The target was an acylphosphatase-1-like protein from Diorhabda.

Target sequence: MAEKLISVEFEVFGRVQGVLFGRYMMKAAKYLQVRGLITNTHRHSVKGVIEGRSSSIESMKWWLRKQGSPFSYIALTIFTDEKEIDQYTYKSFKVRA

Starting nanobody, numbered sequentially along the chain: QVQLVESGGALVQPGGSLRLSCAASGFTSRALNVRWYRQAPGKEREWVAGMDFIIEEKSYEDSVKGRFTISRDDARNTVYLQMNSLKPEDTAVYYCNVGPSSEYWGQGTQVTVSS

A model of the two together, with the target as the first chain:
């Protein structure tokens, strides 16, 4: 019986721009088989969406709260609109400008 | 619920070798990293070695570099710490921590290096 497929939106605040946060998140997403999108905001944050099996999403949430990229500082991570989905809507994990 | 169980500790003579195991039960996804710690009697717990499995980077505390090696099972169920050229100063209880696991500490495994 397959795990649920989950979609959740995120925003991470702190020293998270200019520290390759998206590149490292893409590495983590590939490792965990998570799809979605990340982009810089006009404030001190990055935001996006992740889709994946529930266990992978929980691990990615941990990465977004506790690890980040090597030189980042995570002050706060917010998750919103968490829901079960029937199928992926992203083909991969992408970093957007 | 993730539980961490360290094993493989023993009494060995200086210059000997041991392989410690870190078994995690209750994992639902791949481990992200591992960190090994040790605590000698009357001392604070200290970091010994770690590996980030996402970027495949290993790091070691200076006094164990070249003597200790982190590895894992191909099936990714168990993480190991290979300890070679053991010295009396390596005597300690060894603990592992695996992300995204619980922050709880297990009982650890005792390594005693004695001539």
């Amino acid at each position: 019986m397959a795990e649920k497929l989950i979609s959740v939106e995120f925003e991470v605040f702190g020293r998270v721009q200019g520290v390759l946060f998206g590149r490292y998140m893409m590495k983590a997403a590939k490792y965990l088989q998570v799809r979605g999108l990340i982009t810089n905001t006009h404030r001190h944050s990055v935001k996006g969406v992740i889709e994946g099996r529930s266990s992978s999403i929980e691990s990615m949430k941990w990465w977004l709260r506790k690890q980040g990229s090597p030189f980042s500082y995570i002050a706060l991570t917010i998750f919103t609109d968490e829901k079960e989905i029937d199928q992926y809507t992203y083909k991969s994990f992408k970093v957007r400008a | 619920q993730v539980q961490l169980v360290e094993s493989g500790g023993a009494l060995v003579q200086p210059g000997g070798s041991l392989r410690l195991s870190c078994a995690a039960s209750g994992f639902t996804s791949r481990a992200l990293n591992v960190r090994w710690y040790r605590q000698a009697p009357g001392k604070e717990r200290e970091w010994v070695a770690g590996m980030d499995f996402i970027i495949e980077e290993k790091s070691y505390e200076d006094s164990v570099k070249g003597r200790f090696t982190i590895s894992r099972d191909d099936a990714r169920n168990t993480v190991y710490l290979q300890m070679n050229s053991l010295k009396p100063e390596d005597t300690a209880v060894y603990y592992c921590n695996v992300g995204p696991s619980s922050e709880y500490w297990g009982q650890g495994t005792q390594v005693t290096v004695s001539s």

All structures and effects on binding described here were computed, and none was measured.

## Design 1: P100S

The binder's Pro100, in CDR3, rested against target Ser59 and Trp62. After P100S, the predicted affinity was far lower than that of the starting nanobody, which remained the parent. No reliable bound arrangement emerged. Proline restricts the backbone and offers a nonpolar ring, and this parent may have depended on either property.

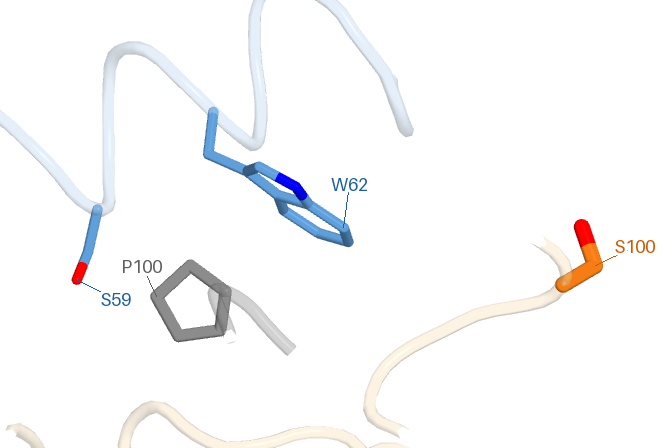
P100S laid onto the parent's pose, with the old side chain in gray, the new one in orange, and target Ser59 and Trp62 in blue. Dashes in these pictures mark polar contacts in a single prediction; some don't hold up in repeat predictions, and the text doesn't count them.

## Design 2: F53I

Phe53, in the binder's CDR2, lay against target Tyr31. With F53I engineered in, the nanobody was predicted to be a looser partner. Isoleucine still reached Tyr31, but hydrogen bonds from binder Ser29 to target Ser59 and from binder Arg72 to target Tyr31 disappeared. New packing elsewhere on target Trp62 and Trp63 apparently did not compensate.

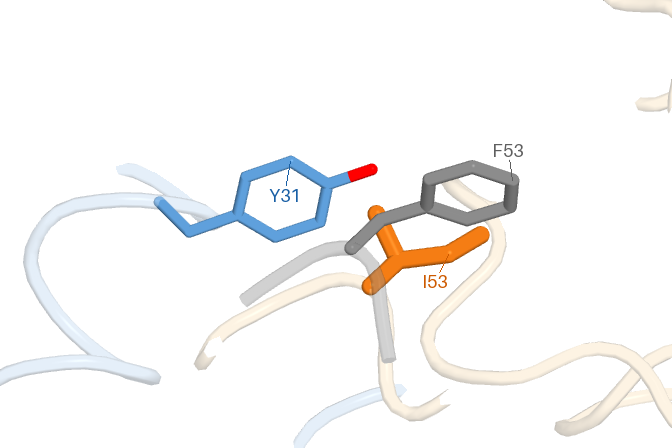
F53I beside target Tyr31.

## Design 3: S29L

In CDR1, binder Ser29 touched target Ser55 and hydrogen-bonded to target Ser59. The computed consequence of S29L was greatly weakened binding. The nanobody could not be placed with confidence, perhaps because leucine was too bulky for this polar spot on the target's helix.

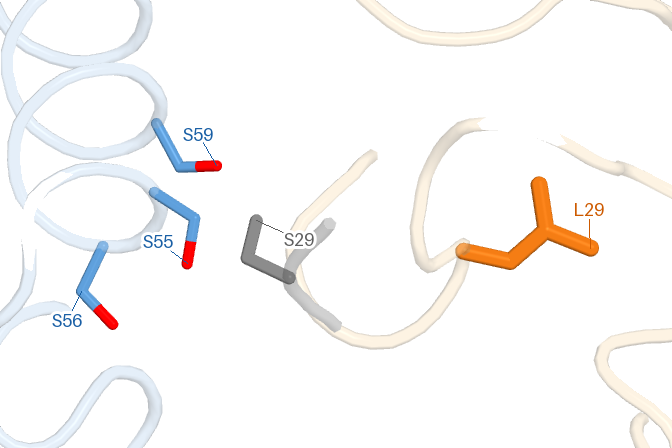
S29L superimposed on the parent's pose, with target Ser55, Ser56 and Ser59.

## Design 4: G99A

Gly99, in the binder's CDR3, only grazed target Trp62. When G99A was made, predicted binding went up, and this design became the parent. The added methyl group packed against Trp62, and the backbone of binder Arg30 gained a hydrogen bond to target Ser59. Alanine probably filled a small gap beside the indole ring, and it may also have steadied the loop.

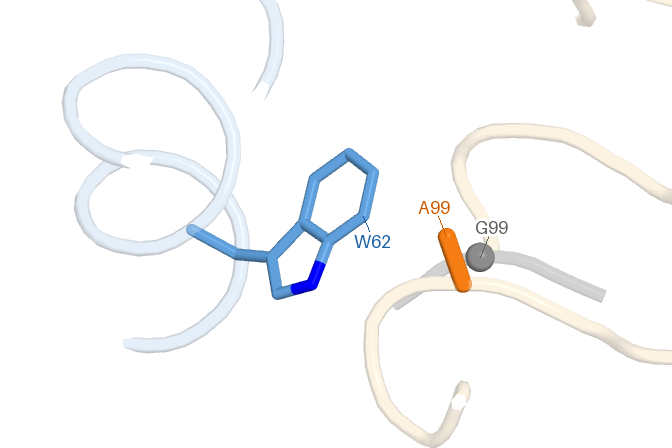
G99A next to target Trp62.

## Design 5: S29P

In the new parent, binder Ser29 made only glancing contact with target Ser55, Glu58 and Ser59. On introducing S29P, we saw much looser binding in the prediction. No dependable pose was found. Proline removes a backbone NH and limits backbone angles, so it may have distorted CDR1.

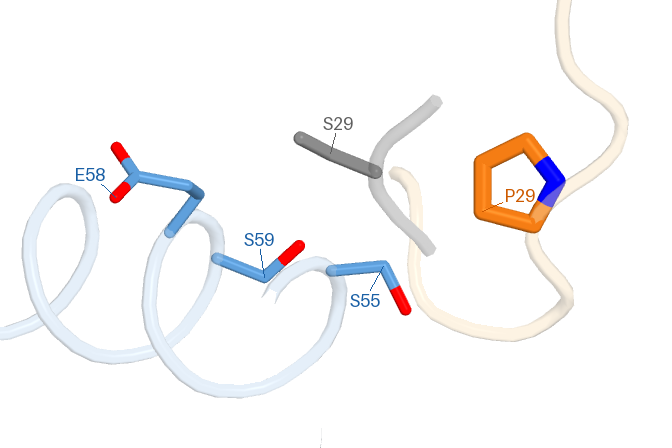
S29P overlaid on the parent's pose, near target Ser55, Glu58 and Ser59.

## Design 6: S29D

S29D put a negative charge on the binder where serine had brushed target Ser55, Glu58 and Ser59. After this substitution, the modelled affinity was lower. Asp29 just reached target Leu32, and binder Arg30 lost its hydrogen bond to the backbone of target Tyr31, although CDR1 gained packing on target Ser55 and Trp63. Repulsion from target Glu58 may have shifted the loop.

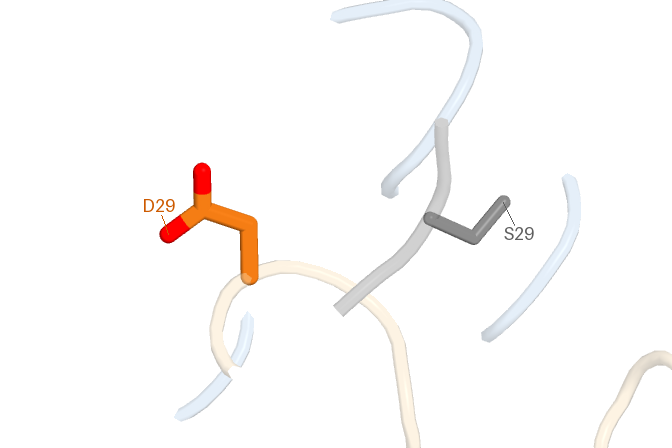
S29D with the parent laid onto the new pose and no target residue close enough to draw.

## Design 7: I54G

The binder's Ile54, in CDR2, nestled against Lys27, Ala28 and Tyr31 on a target helix. With I54G built in, the target was expected to find the nanobody a far looser partner. The variant had no convincing pose. Removing the whole side chain probably took away a hydrophobic anchor and made the loop more flexible.

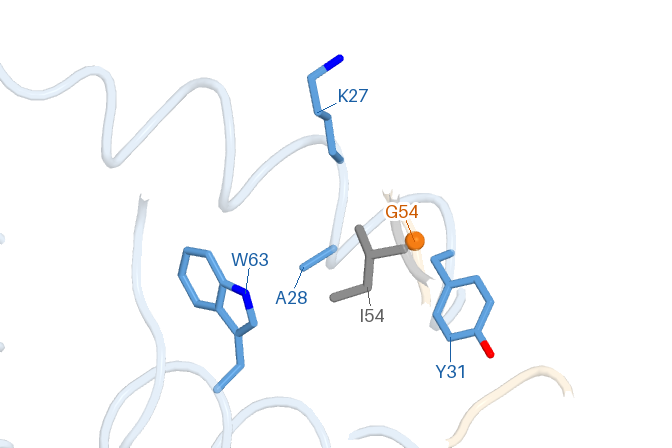
I54G placed on the parent's pose, with target Lys27, Ala28, Tyr31 and Trp63.

## Design 8: S29G

S29G removed the binder side chain that skimmed target Ser55, Glu58 and Ser59. The predicted consequence was essentially preserved binding, and the parent was kept. Gly29 retained only a faint contact with Ser55. The serine hydroxyl thus seemed dispensable, suggesting that the earlier losses here came from what the replacements added.

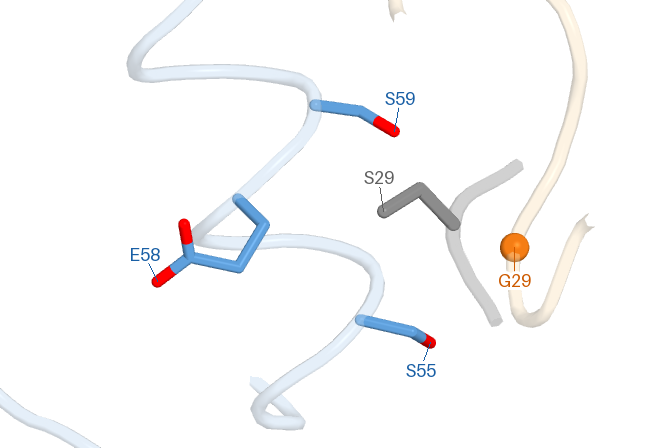
S29G alongside target Ser55, Glu58 and Ser59.

## Design 9: F53V

Binder Phe53 still leaned on target Tyr31. When F53V was made, computed binding went down. Valine kept that contact, and binder Asn33 gained one with target Trp62, so the contacts alone did not explain the loss. Valine and isoleucine both branch at the beta carbon, close to the backbone, a shape that may have suited this loop poorly.

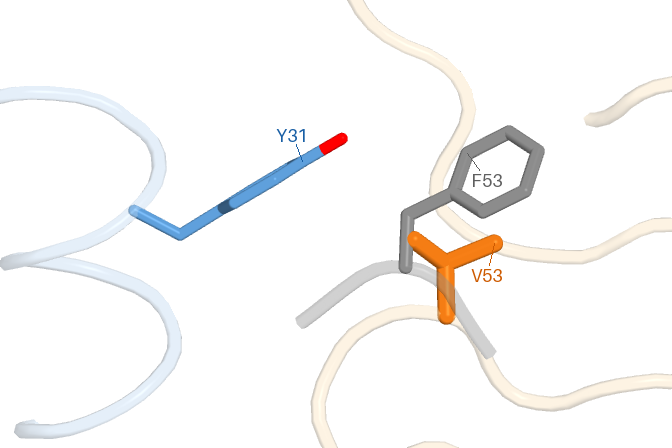
F53V against target Tyr31.

## Design 10: S29F

S29F placed an aromatic ring where the binder's serine lightly touched target Ser55, Glu58 and Ser59. With it introduced, we saw far looser predicted binding. As with leucine, no trustworthy complex emerged, which supported the idea that large hydrophobic side chains did not fit here.

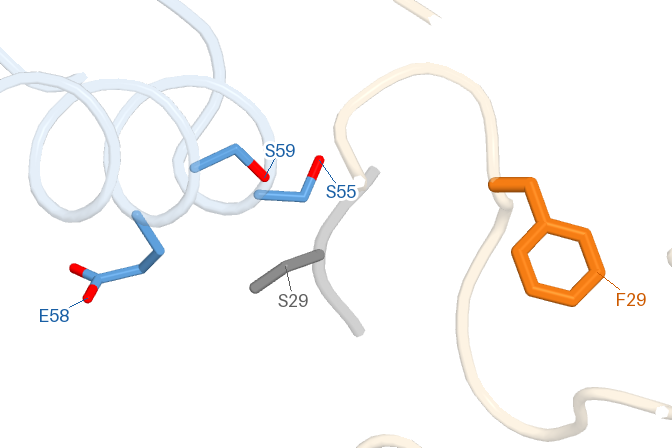
S29F laid onto the parent's pose, beside target Ser55, Glu58 and Ser59.

## Design 11: I54D

I54D exchanged the binder's hydrophobic contact with target Lys27, Ala28 and Tyr31 for a short acidic side chain. After the substitution, the computed affinity was far lower. The binding geometry was uncertain. Although a nearby lysine might seem to invite a salt bridge, stripping water from a carboxylate to set it against alanine and a tyrosine ring was probably too costly.

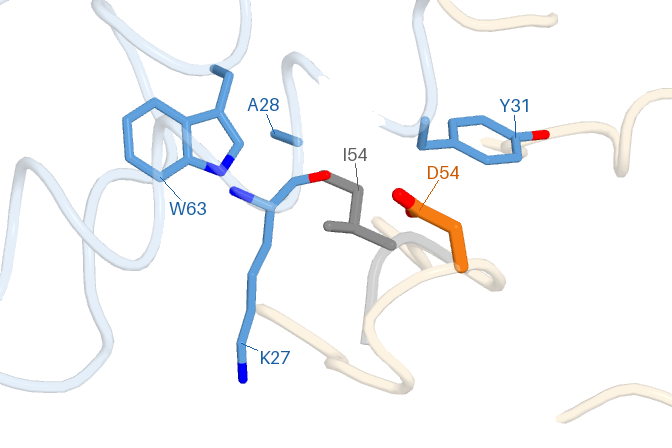
I54D with target Lys27, Ala28, Tyr31 and Trp63.

## Design 12: F53L

F53L replaced the binder ring lying on target Tyr31 with leucine. With this engineered in, the nanobody was predicted to be a tighter partner, and G99A+F53L became the parent. Leu53 kept the Tyr31 contact. In CDR1, Thr28 gained a hydrogen bond to target Glu58, Ser29 packed on that same glutamate, and Arg30 met target Ser55. Leucine branches farther from the backbone than isoleucine or valine and is smaller than phenylalanine, which may have let the loops settle better.

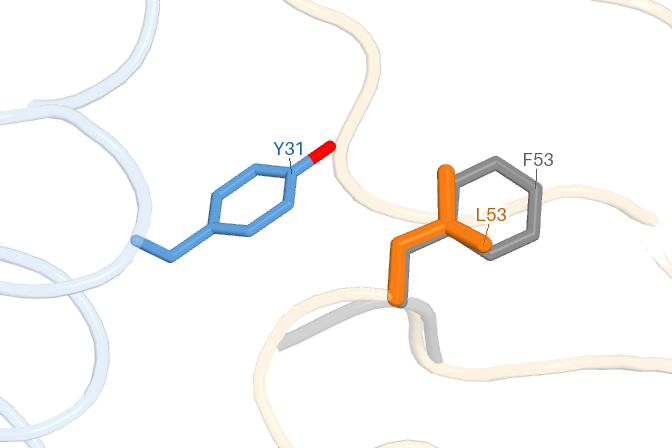
F53L beside target Tyr31.

## Design 13: L32V

The binder's Leu32, in CDR1, contacted the target's Tyr31, Leu32, Ser59, Trp62 and Trp63. The modelled consequence of L32V was weakened binding. Valine no longer reached Ser59 or Trp63, although binder Ile54 picked up a contact with the latter. Leucine's extra length probably helped it span this largely hydrophobic patch.

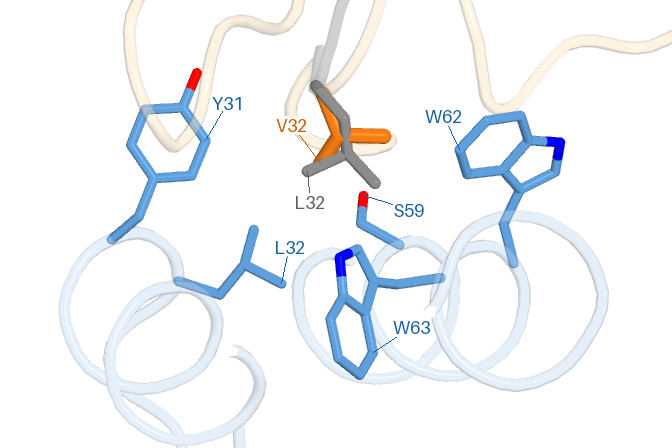
L32V among target Tyr31, Leu32, Ser59, Trp62 and Trp63.

## Design 14: P100S

Binder Pro100 still sat against target Ser59 and Trp62, now in a parent carrying G99A+F53L. When P100S was made here, predicted binding went up, and the substitution was carried forward.

Ser100 only brushed those two residues, but binder Ser101 now packed on target Glu58 and binder Glu103 on target Trp62. Binder Arg30 traded target Ser55 for packing on target Tyr31, and the CDR1 contacts with Glu58 were lost. With Ala99 holding Trp62, a freer CDR3 may have been able to rearrange usefully. The reversal from design 1 showed a dependence on background, though it could not be assigned to either earlier substitution alone.

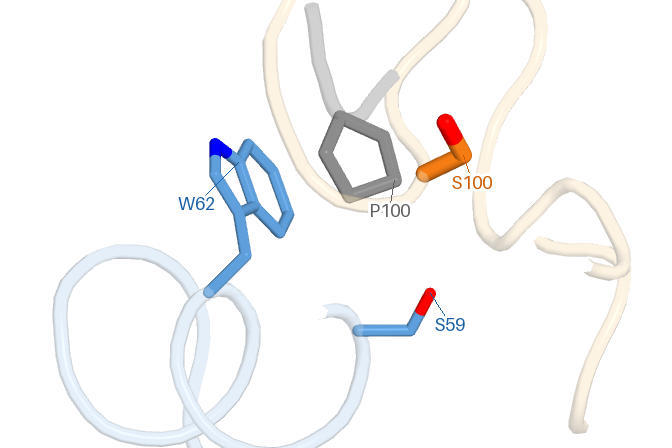
P100S near target Ser59 and Trp62.

## Design 15: D52P

Asp52, in the binder's CDR2, hydrogen-bonded to target Gln67. On introducing D52P, we saw much looser modelled binding. No pose could be assigned with confidence. Proline's side chain cannot form that bond, and it might also have bent the loop carrying Ile54, but this design did not separate the two effects.

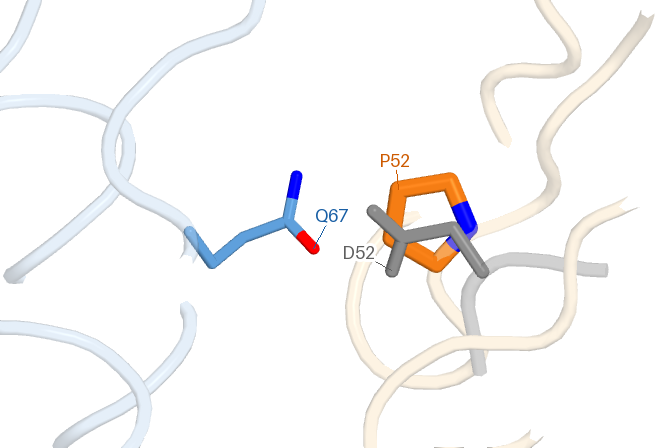
D52P superimposed on the parent's pose, with target Gln67.

## Design 16: I54Y

I54Y enlarged the binder side chain seated on target Lys27, Ala28 and Tyr31. After this substitution, the predicted affinity was far lower. Yet tyrosine kept those contacts, packed on target Trp63 and hydrogen-bonded to both Trp63 and Gln67, while binder Ile55 reached target Lys27. The contacts did not account for the loss. Fitting the larger ring may have introduced strain, a reminder that added contacts need not be favorable overall.

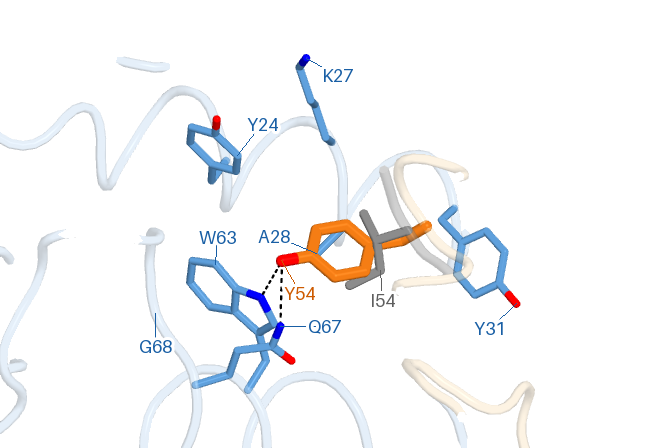
I54Y surrounded by target Tyr24, Lys27, Ala28, Tyr31, Trp63, Gln67 and Gly68.

## Design 17: S29N

In this parent, binder Ser29 again touched target Ser55 and hydrogen-bonded to target Ser59. With S29N built in, the nanobody was predicted to be a roughly unchanged partner, and serine stayed. Asparagine packed on Ser55 and bonded to its backbone in place of Ser59. Since asparagine is close to aspartate in size, charge may have been the trouble with S29D, although the parents differed.

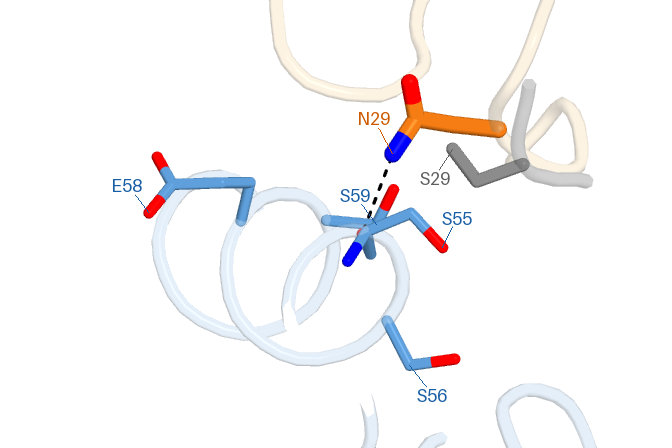
S29N next to target Ser55, Ser56, Glu58 and Ser59.

## Design 18: N33T

The binder's Asn33, in CDR1, formed a hydrogen bond with target Gln67. The computed consequence of N33T was more or less preserved binding, and the substitution was not kept. Threonine lost the bond and scarcely reached Gln67. That bond probably contributed little, as is common when water can satisfy the same groups.

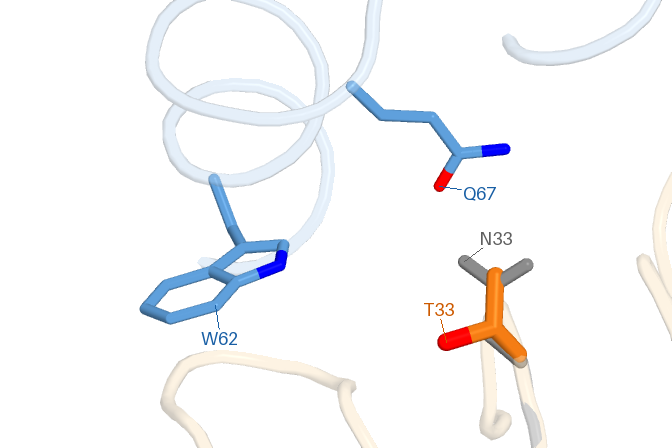
N33T with target Trp62 and Gln67.

## Design 19: S101Y

Ser101, in the binder's CDR3, lay against target Glu58. When S101Y was made, predicted binding stayed about level, and the parent was retained. Tyrosine kept the Glu58 contact, and binder Ser100 gained a hydrogen bond to target Ser59. The position seemed to have room for a large ring without benefiting from it.

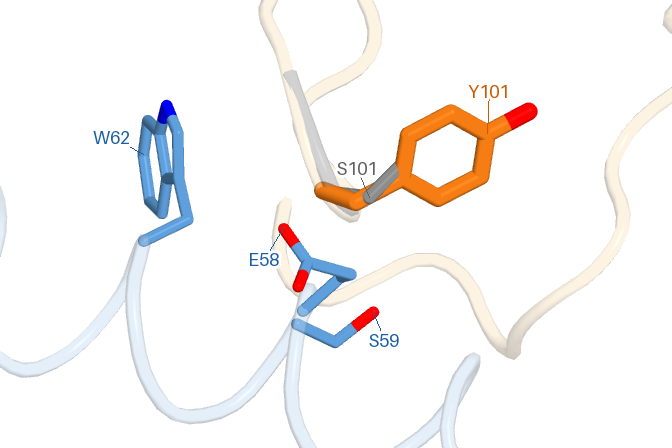
S101Y beside target Glu58, Ser59 and Trp62.

## What the predictions favored

The best was design 14, carrying F53L+G99A+P100S. It was predicted to bind far better than the starting nanobody, and its interface was modelled with confidence.

Final sequence: QVQLVESGGALVQPGGSLRLSCAASGFTSRALNVRWYRQAPGKEREWVAGMDLIIEEKSYEDSVKGRFTISRDDARNTVYLQMNSLKPEDTAVYYCNVASSSEYWGQGTQVTVSS

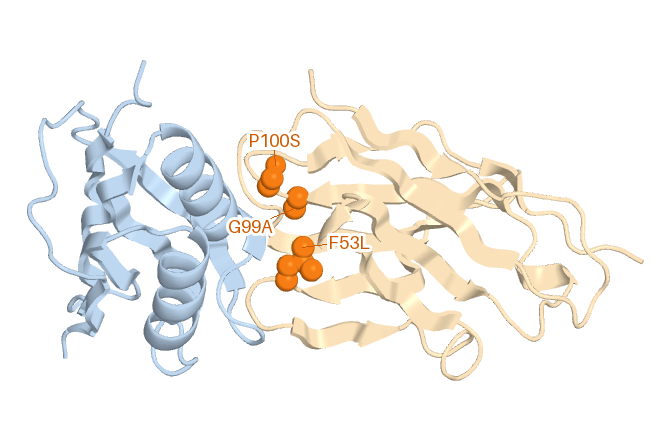
The whole final complex, with the target in pale blue, the binder in pale orange and the side chains changed by F53L+G99A+P100S as orange spheres.

The predictions favored a binder that covered the target's helical surface around Tyr31 and Trp62 with closely fitted aliphatic side chains. Binder Leu32 bridged those two rings and did better than the shorter valine. Binder Ile54 sat on target Lys27, Ala28 and Tyr31, while alanine at binder position 99 added packing on Trp62. At position 53, leucine was preferred to phenylalanine, and both beta-branched replacements fared worse. Binder Ile55 touched target Tyr24 but was never varied.

Polar contacts surrounded this core. Binder Arg30 and Ala31, also unvaried, hydrogen-bonded with target Tyr31, and binder Asp52 with target Gln67. Binder position 29 suited a small, uncharged residue such as serine, glycine or asparagine, while positions 33 and 101 each tolerated the one replacement tried. Serine at 100 was favored only once F53L+G99A was present.

The predictions argued against large hydrophobic residues or aspartate at binder position 29, against proline at 29 or 52, and against removing, charging or enlarging the side chain of Ile54.